Side-chain swaps in an antibody Fv designed against a bacterial FkbP-type isomerase

The target is a bacterial FkbP-type 22 kDa peptidyl-prolyl cis-trans isomerase.

Target sequence, possibly a single domain of the protein: MTTPTFDTIEAQASYGIGLQVGQQLSESGLEGLLPEALVAGIADALEGKHPAVPVDVVHRALREIHERADAVRRQRFQTMAAEGVKYLEEKRQKRRCK

Starting Fv, with heavy chain (HC) and light chain (LC) each numbered sequentially: VH: QVQLQQSGPRLVRPSQTLSLTCAISGDSISIAGAEWSWIRQSPSRGLEWLGRTLYFLKWNNKYAVSVESRITVNPDTSRNQFTLQLNSVTPEDTALYYCAREDYDDDTDELLFYWGQGTLVTVSS VL: QSALTQPASVSGSPGQSITISCTGTSSDVRRYNYIHWYQQHPDKAPKVLLYEDSKRPSGVSSRFSGSKSGNTASLTISGLQAEDQADYHCQSTGLFSRSVFGGGTKLTVL

A model of the two together, with the target as the first chain:
């Protein structure tokens, strides 16, 4: 089932909020997020329910997925920095050979 | 073992800004999801949660409504500490101030609580 | 602003059971928030007794138990001992919520 029709102001606004949240999450570096789980969490929070997943389990999962994203970001930065240093060393060696 | 060491002035004049520091040893302030809080206690008001910061994607702050117009909680990752700044103090801000850390233990799943030693701050002329 | 109501004082004799209540709004107690309980002896920082309504940290006696019904959380101390004479505080908090403390309860062991 693809997207249903959203005919009410409430449905259209809710869908828009979902798009905004989805875009922010896609830009966050978090990988492997499951849309159905996100929707369930949002629905439970709006209804004021206690978490279906124990709080300590949620906390650990959030920490783990955050640390994975941070590690990927650090690795990319280190690779870019190493390439910059190598370029500058090659440029310096080229000048000294003249 | 995590330890929280507080520092800051014991006397502040009315209308000035109260600044307190909580230095962390045994762990990094940048651990995702750990809550770093300020709490105060006075005979007339008991325990009062003032606010906290935590790191998830970015630093996220929450403050008690009663002080949110005057308070800032700032992490300082380079010094592994966090600070309380409370503007425009009055004698009613006289209290024993605590910093605190709340986080889950990886091995036991137990929620662990750490408190600083407390700093008694008097606001008077 | 939400507030948690505790009795100002309670008392009991050694060996008895006592209960300290903590009442607030639905959002503070029943919905997505949890209640922590702290014990505080004179001139000392509070010490956590129970977290997330009824969970007991390592090293806390099983004489301390917690429950929650409607908008009221309860701390029960069974087999009351002289060392239990202290102030007791409840705190409402959640994963993404502001926190608030109750007014505190002074327990006297007779």

All structures and outcomes described here are computed predictions, and none has been tested by experiment.

1. The first candidate carries HC F56L, in CDR-H2. In the starting design, which serves as the first reference, the phenylalanine rests against the target's helical residues L62 and H66. The predicted effect of HC F56L on binding is essentially null, and the reference stands. The leucine cannot be placed with confidence, so it is unclear whether it takes over the contacts of the ring.

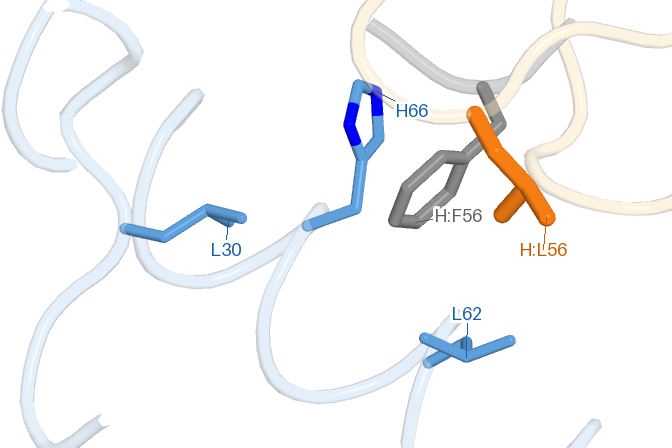
Close-up of HC F56L near target L30, L62 and H66, with the old side chain in gray, the new one in orange and the target's residues in blue. The close-ups each come from a single predicted structure, whose polar contacts are dashed; the discussion ignores those that don't recur across predictions.

2. This candidate pairs HC E102Q, in CDR-H3, with LC R30G, in CDR-L1. The glutamate has no persistent contact with the target, while the arginine makes a backbone hydrogen bond to target H50. The computed call on the pair is no difference, and neither swap is kept. Neither new residue holds a contact. Elsewhere, LC R31 engages target G48 and K49 more fully, and a backbone hydrogen bond to target R63 passes from HC A32 to HC Y104, while CDR-H3 gives up contacts with target D56 and R60. These gains and losses may roughly cancel.

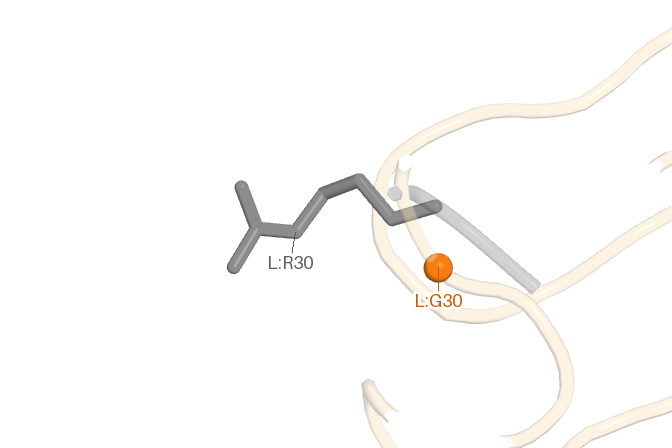
Close-up of LC R30G, with the old binder superimposed on the new pose and no target residue near enough to draw.

3. HC D109G removes a carboxylate from CDR-H3. The aspartate forms a salt bridge with target R60 and also lies near the like charge of target D56. This swap tends to improve predicted binding, and the candidate becomes the reference. The glycine only grazes target D56, and both the salt bridge and a backbone hydrogen bond from HC D105 to target R60 disappear. LC Y32 meanwhile gains a backbone-to-backbone hydrogen bond with target G48 and a contact with target H50. A likely reading is that, with opposite charges one helical turn apart on the target, an acid here pays more in repulsion than it recovers by ion pairing. The flexibility of glycine may also help.

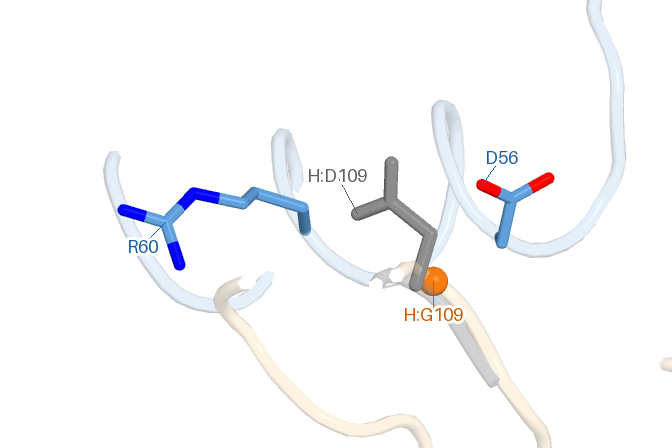
Close-up of HC D109G with target D56 and R60.

4. LC N33K puts a longer, positively charged side chain into CDR-L1, where the asparagine makes a backbone hydrogen bond to H50 in a loop of the target. With this swap, predicted binding rises, and the lysine is carried forward. The bond to target H50 persists, and the changes appear around it. LC Y34 now meets target P51, LC E52 meets target V55, and LC R31 hydrogen-bonds to the backbone of target L46, while LC R31 and LC Y32 release target H50. Since the lysine finds no new partner, the benefit is probably indirect, arising from how the light chain settles against the target.

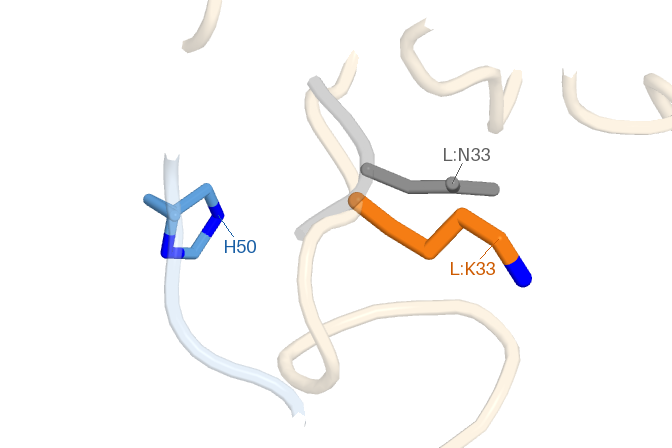
Close-up of LC N33K with target H50.

5. LC K33Q exchanges that lysine, with its backbone bond to target H50, for a neutral residue of nearly the same reach. What the swap does to modelled binding is leave it much as it is, so the reference keeps lysine. Glutamine preserves the bond, as expected of a main-chain interaction, although the link from LC R31 to target L46 is lost. Neither that link nor the positive charge seems essential. Lysine and glutamine are both longer than asparagine, which may be the more relevant property.

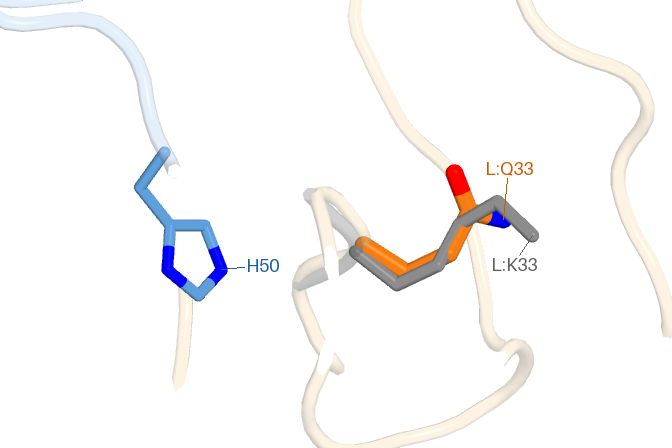
Close-up of LC K33Q with target H50.

6. HC I31T alters a CDR-H1 isoleucine that lies against target R63. Its computed effect on binding is negligible, and the isoleucine stays. Threonine, also branched but smaller and more polar, only brushes the arginine. This suggests that the packing supplied by the isoleucine contributes little.

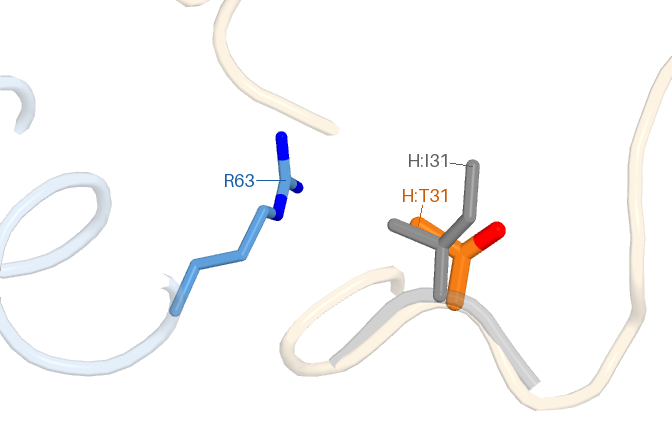
Close-up of HC I31T with target R63.

7. HC I31S and LC R30G together shorten a side chain in the first CDR of each chain. In the reference, the isoleucine contacts target R63, and the light-chain arginine skims target G48 and H50. The predicted call is far worse, and both swaps are discarded. Neither serine nor glycine maintains a contact, and LC E52 parts from target V55. These modest changes do not explain so large a drop. LC R30G is tolerated in candidate 2, but in a different background, so the penalty could come from either swap or from their combination.

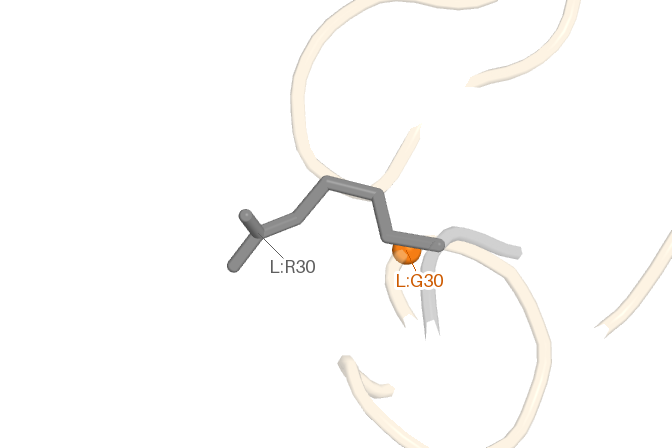
Close-up of LC R30G, with no target residue close enough to be shown.

8. The next candidate combines HC G33M, in CDR-H1, with LC R30K, in CDR-L1. The glycine makes only glancing contact with target H59 and R63, as the arginine does with target G48 and H50. Taken together, the swaps tend to improve computed binding, and both enter the reference. Methionine lies across target H59, L62 and R63, whereas the lysine remains as peripheral as the arginine it replaces. HC L57 loses its packing against target S28 and H66. A flexible, nonpolar side chain plausibly covers a patch of helix that glycine leaves open, although the paired change prevents assigning the gain to methionine alone.

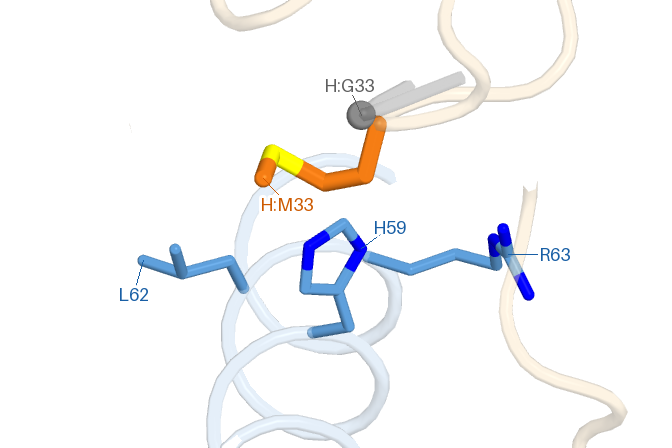
Close-up of HC G33M with target H59, L62 and R63.

9. LC Y32A removes an aromatic ring from CDR-L1. The tyrosine sits against target G48, and their backbones share a hydrogen bond. Given this swap, predicted binding stays level, and the reference is unchanged. Alanine retains both interactions, and LC R31 adds a hydrogen bond to the backbone of target E47. Recognition at this position therefore seems to rest on the main chain, with little need for the ring.

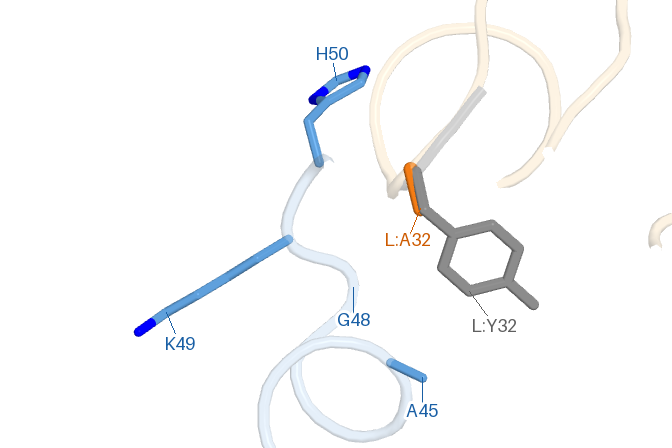
Close-up of LC Y32A with target A45, G48, K49 and H50.

10. HC I31K introduces a positive charge where the isoleucine leans on target R63. What this does to expected binding is leave it about the same, and the swap is not adopted. The lysine still lies along the arginine, despite bringing like charges together. Its methylene groups may stand in for the isoleucine while water screens the charged tip.

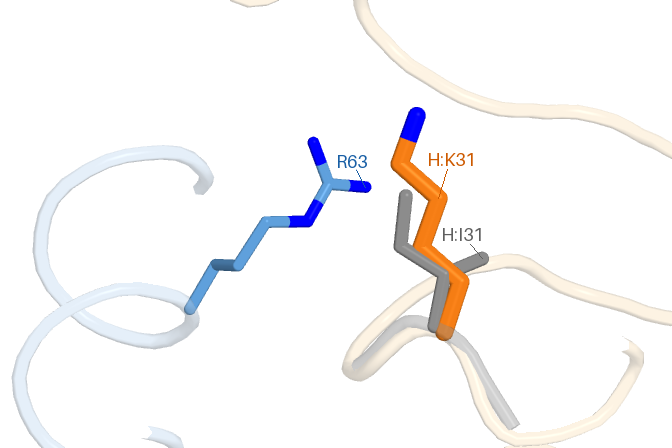
Close-up of HC I31K with target R63.

11. HC A32V, in CDR-H1, is combined with LC Y32D. The alanine makes a backbone hydrogen bond to target R63 and touches both that residue and target H66, while the tyrosine has its backbone bond and packing at target G48. The modelled effect of the pair on binding is neutral, and the reference holds. Both replacements keep these interactions, and the aspartate also reaches target K49. CDR-H2 gains packing against target S28, L30 and H66, but LC R31 loses target L46 and LC F96 loses target L62. Both positions probably accept these changes because their hydrogen bonds do not use the binder's side chains.

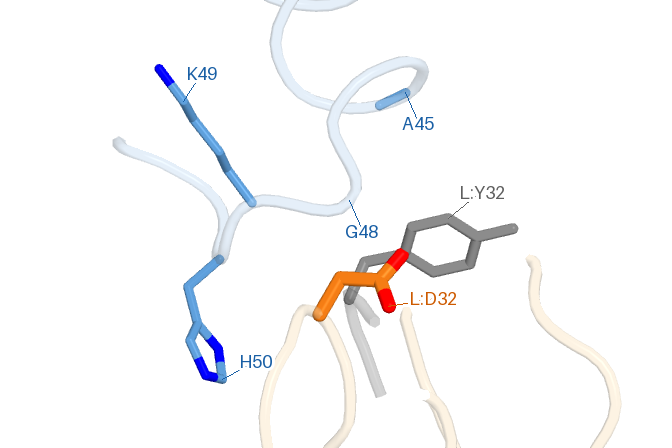
Close-up of LC Y32D with target A45, G48, K49 and H50.

12. HC I31D places a negative charge at the position where isoleucine contacts target R63. The call on predicted binding is no difference, and the isoleucine remains. A salt bridge might be anticipated, but the aspartate forms no lasting contact at all. With threonine, lysine and aspartate each tolerated, neither charge nor packing seems important here. Loss of this contact alone is thus an unlikely explanation for candidate 7.

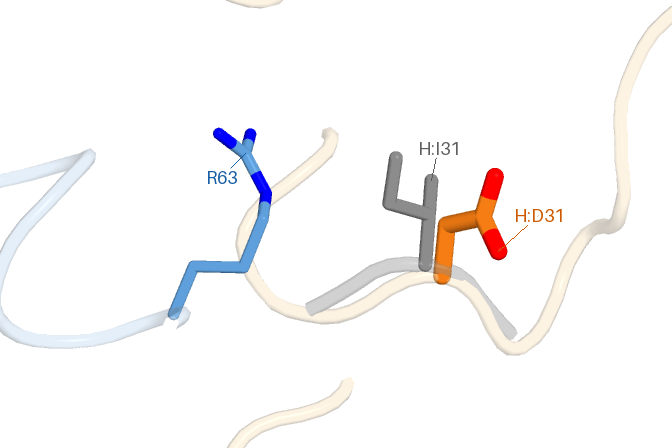
Close-up of HC I31D with target R63.

13. HC M33Y is tried together with LC Y32K. The methionine spans target H59, L62 and R63, and the light-chain tyrosine is held against target G48. This pair tends to worsen predicted binding and is set aside. The new HC tyrosine touches only target L62. The lysine keeps the interactions with target G48 and adds a hydrogen bond to the backbone of target A45. Elsewhere, HC L57 regains packing against target S28 and H66, and LC R31 shifts from target L46 to E47. Since LC position 32 accepts alanine and aspartate, the likelier cause is a rigid ring that follows the helix less well than methionine, though neither swap is tested alone.

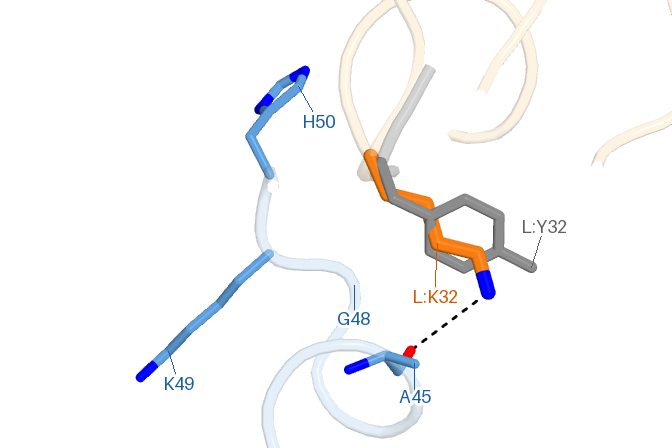
Close-up of LC Y32K with target A45, G48, K49 and H50.

14. HC D103H replaces a CDR-H3 aspartate that forms a salt bridge with target R63. With histidine in place, computed binding stays level, and the reference keeps the aspartate. The imidazole rests against the arginine, HC Y104 gains a backbone hydrogen bond to the same residue, and HC F56 reaches target L30. These contacts may compensate for the lost ion pair, particularly as HC D106 still offers target R63 a countercharge.

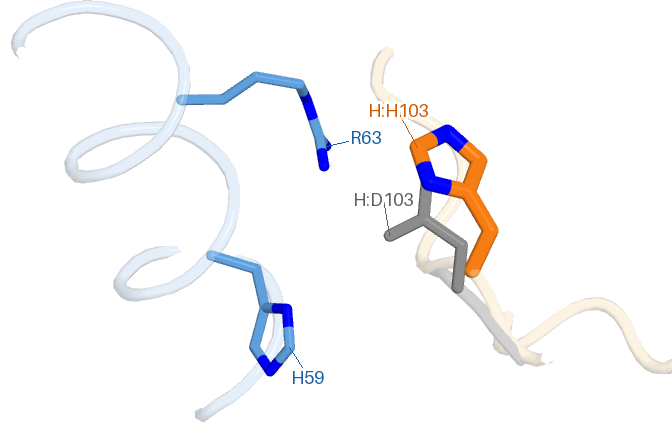
Close-up of HC D103H with target H59 and R63.

15. HC A32P and HC M33G change adjacent residues of CDR-H1. The alanine contacts target R63 and H66, with a backbone bond to the former, and the methionine covers target H59, L62 and R63. What the pair does to predicted binding is weaken it, so the reference is retained. Proline preserves the alanine's interactions and adds target E67, and HC L57 recovers packing against target S28 and H66. Glycine, however, scarcely reaches target H59 and R63 and leaves L62 altogether. Loss of the methionine's packing is the simplest inference and agrees with candidates 8 and 13, although a cost from proline's constrained backbone cannot be excluded.

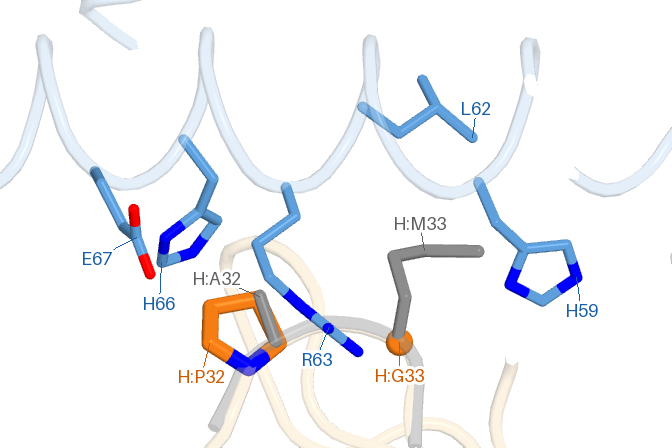
Close-up of HC A32P and HC M33G with target H59, L62, R63, H66 and E67.

The best design overall is candidate 8, which carries HC G33M, HC D109G, LC R30K and LC N33K. It is predicted to bind far better than the starting design, and its interface is modelled with moderate confidence.

Final sequence: VH: QVQLQQSGPRLVRPSQTLSLTCAISGDSISIAMAEWSWIRQSPSRGLEWLGRTLYFLKWNNKYAVSVESRITVNPDTSRNQFTLQLNSVTPEDTALYYCAREDYDDDTGELLFYWGQGTLVTVSS VL: QSALTQPASVSGSPGQSITISCTGTSSDVKRYKYIHWYQQHPDKAPKVLLYEDSKRPSGVSSRFSGSKSGNTASLTISGLQAEDQADYHCQSTGLFSRSVFGGGTKLTVL

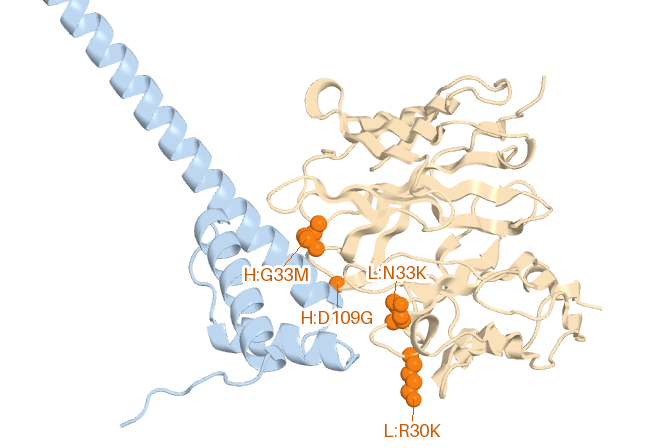
The whole final complex, with the target in pale blue, the binder in pale orange and the side chains that differ from the start as orange spheres.

The predictions favor a binder that covers the target's helical face from V55 to H66 while holding the loop from G48 to P51. On the helix, they favor a flexible, nonpolar side chain at HC position 33, where methionine spans target H59, L62 and R63, although all the evidence comes from paired swaps. Aromatic and aliphatic residues extend this surface: HC Y55 and HC F56 at target H66, HC Y104 at target V55, D56 and H59, and LC L95 and LC F96 at target V58 and L62, respectively. Most of these are never varied, so their importance is inferred from the modelled structure.

Acidic side chains appear suited to positions where they meet the target's arginines without approaching target D56. HC D106 pairs with target R60 and R63, the additional bridge from HC D103 is replaceable, and glycine is preferred to aspartate at HC position 109.

Along the target loop, the favored design uses backbone hydrogen bonds from LC positions 32 and 33, flanked by packing from LC R31 and LC Y34. Lysine is preferred to asparagine at LC position 33, and glutamine serves about as well as lysine. LC position 32 and HC position 31 each accept quite different side chains. The predictions argue against an acid beside target D56, against the tested pairs that replace HC M33 with glycine or tyrosine, and most strongly against combining HC I31S with LC R30G.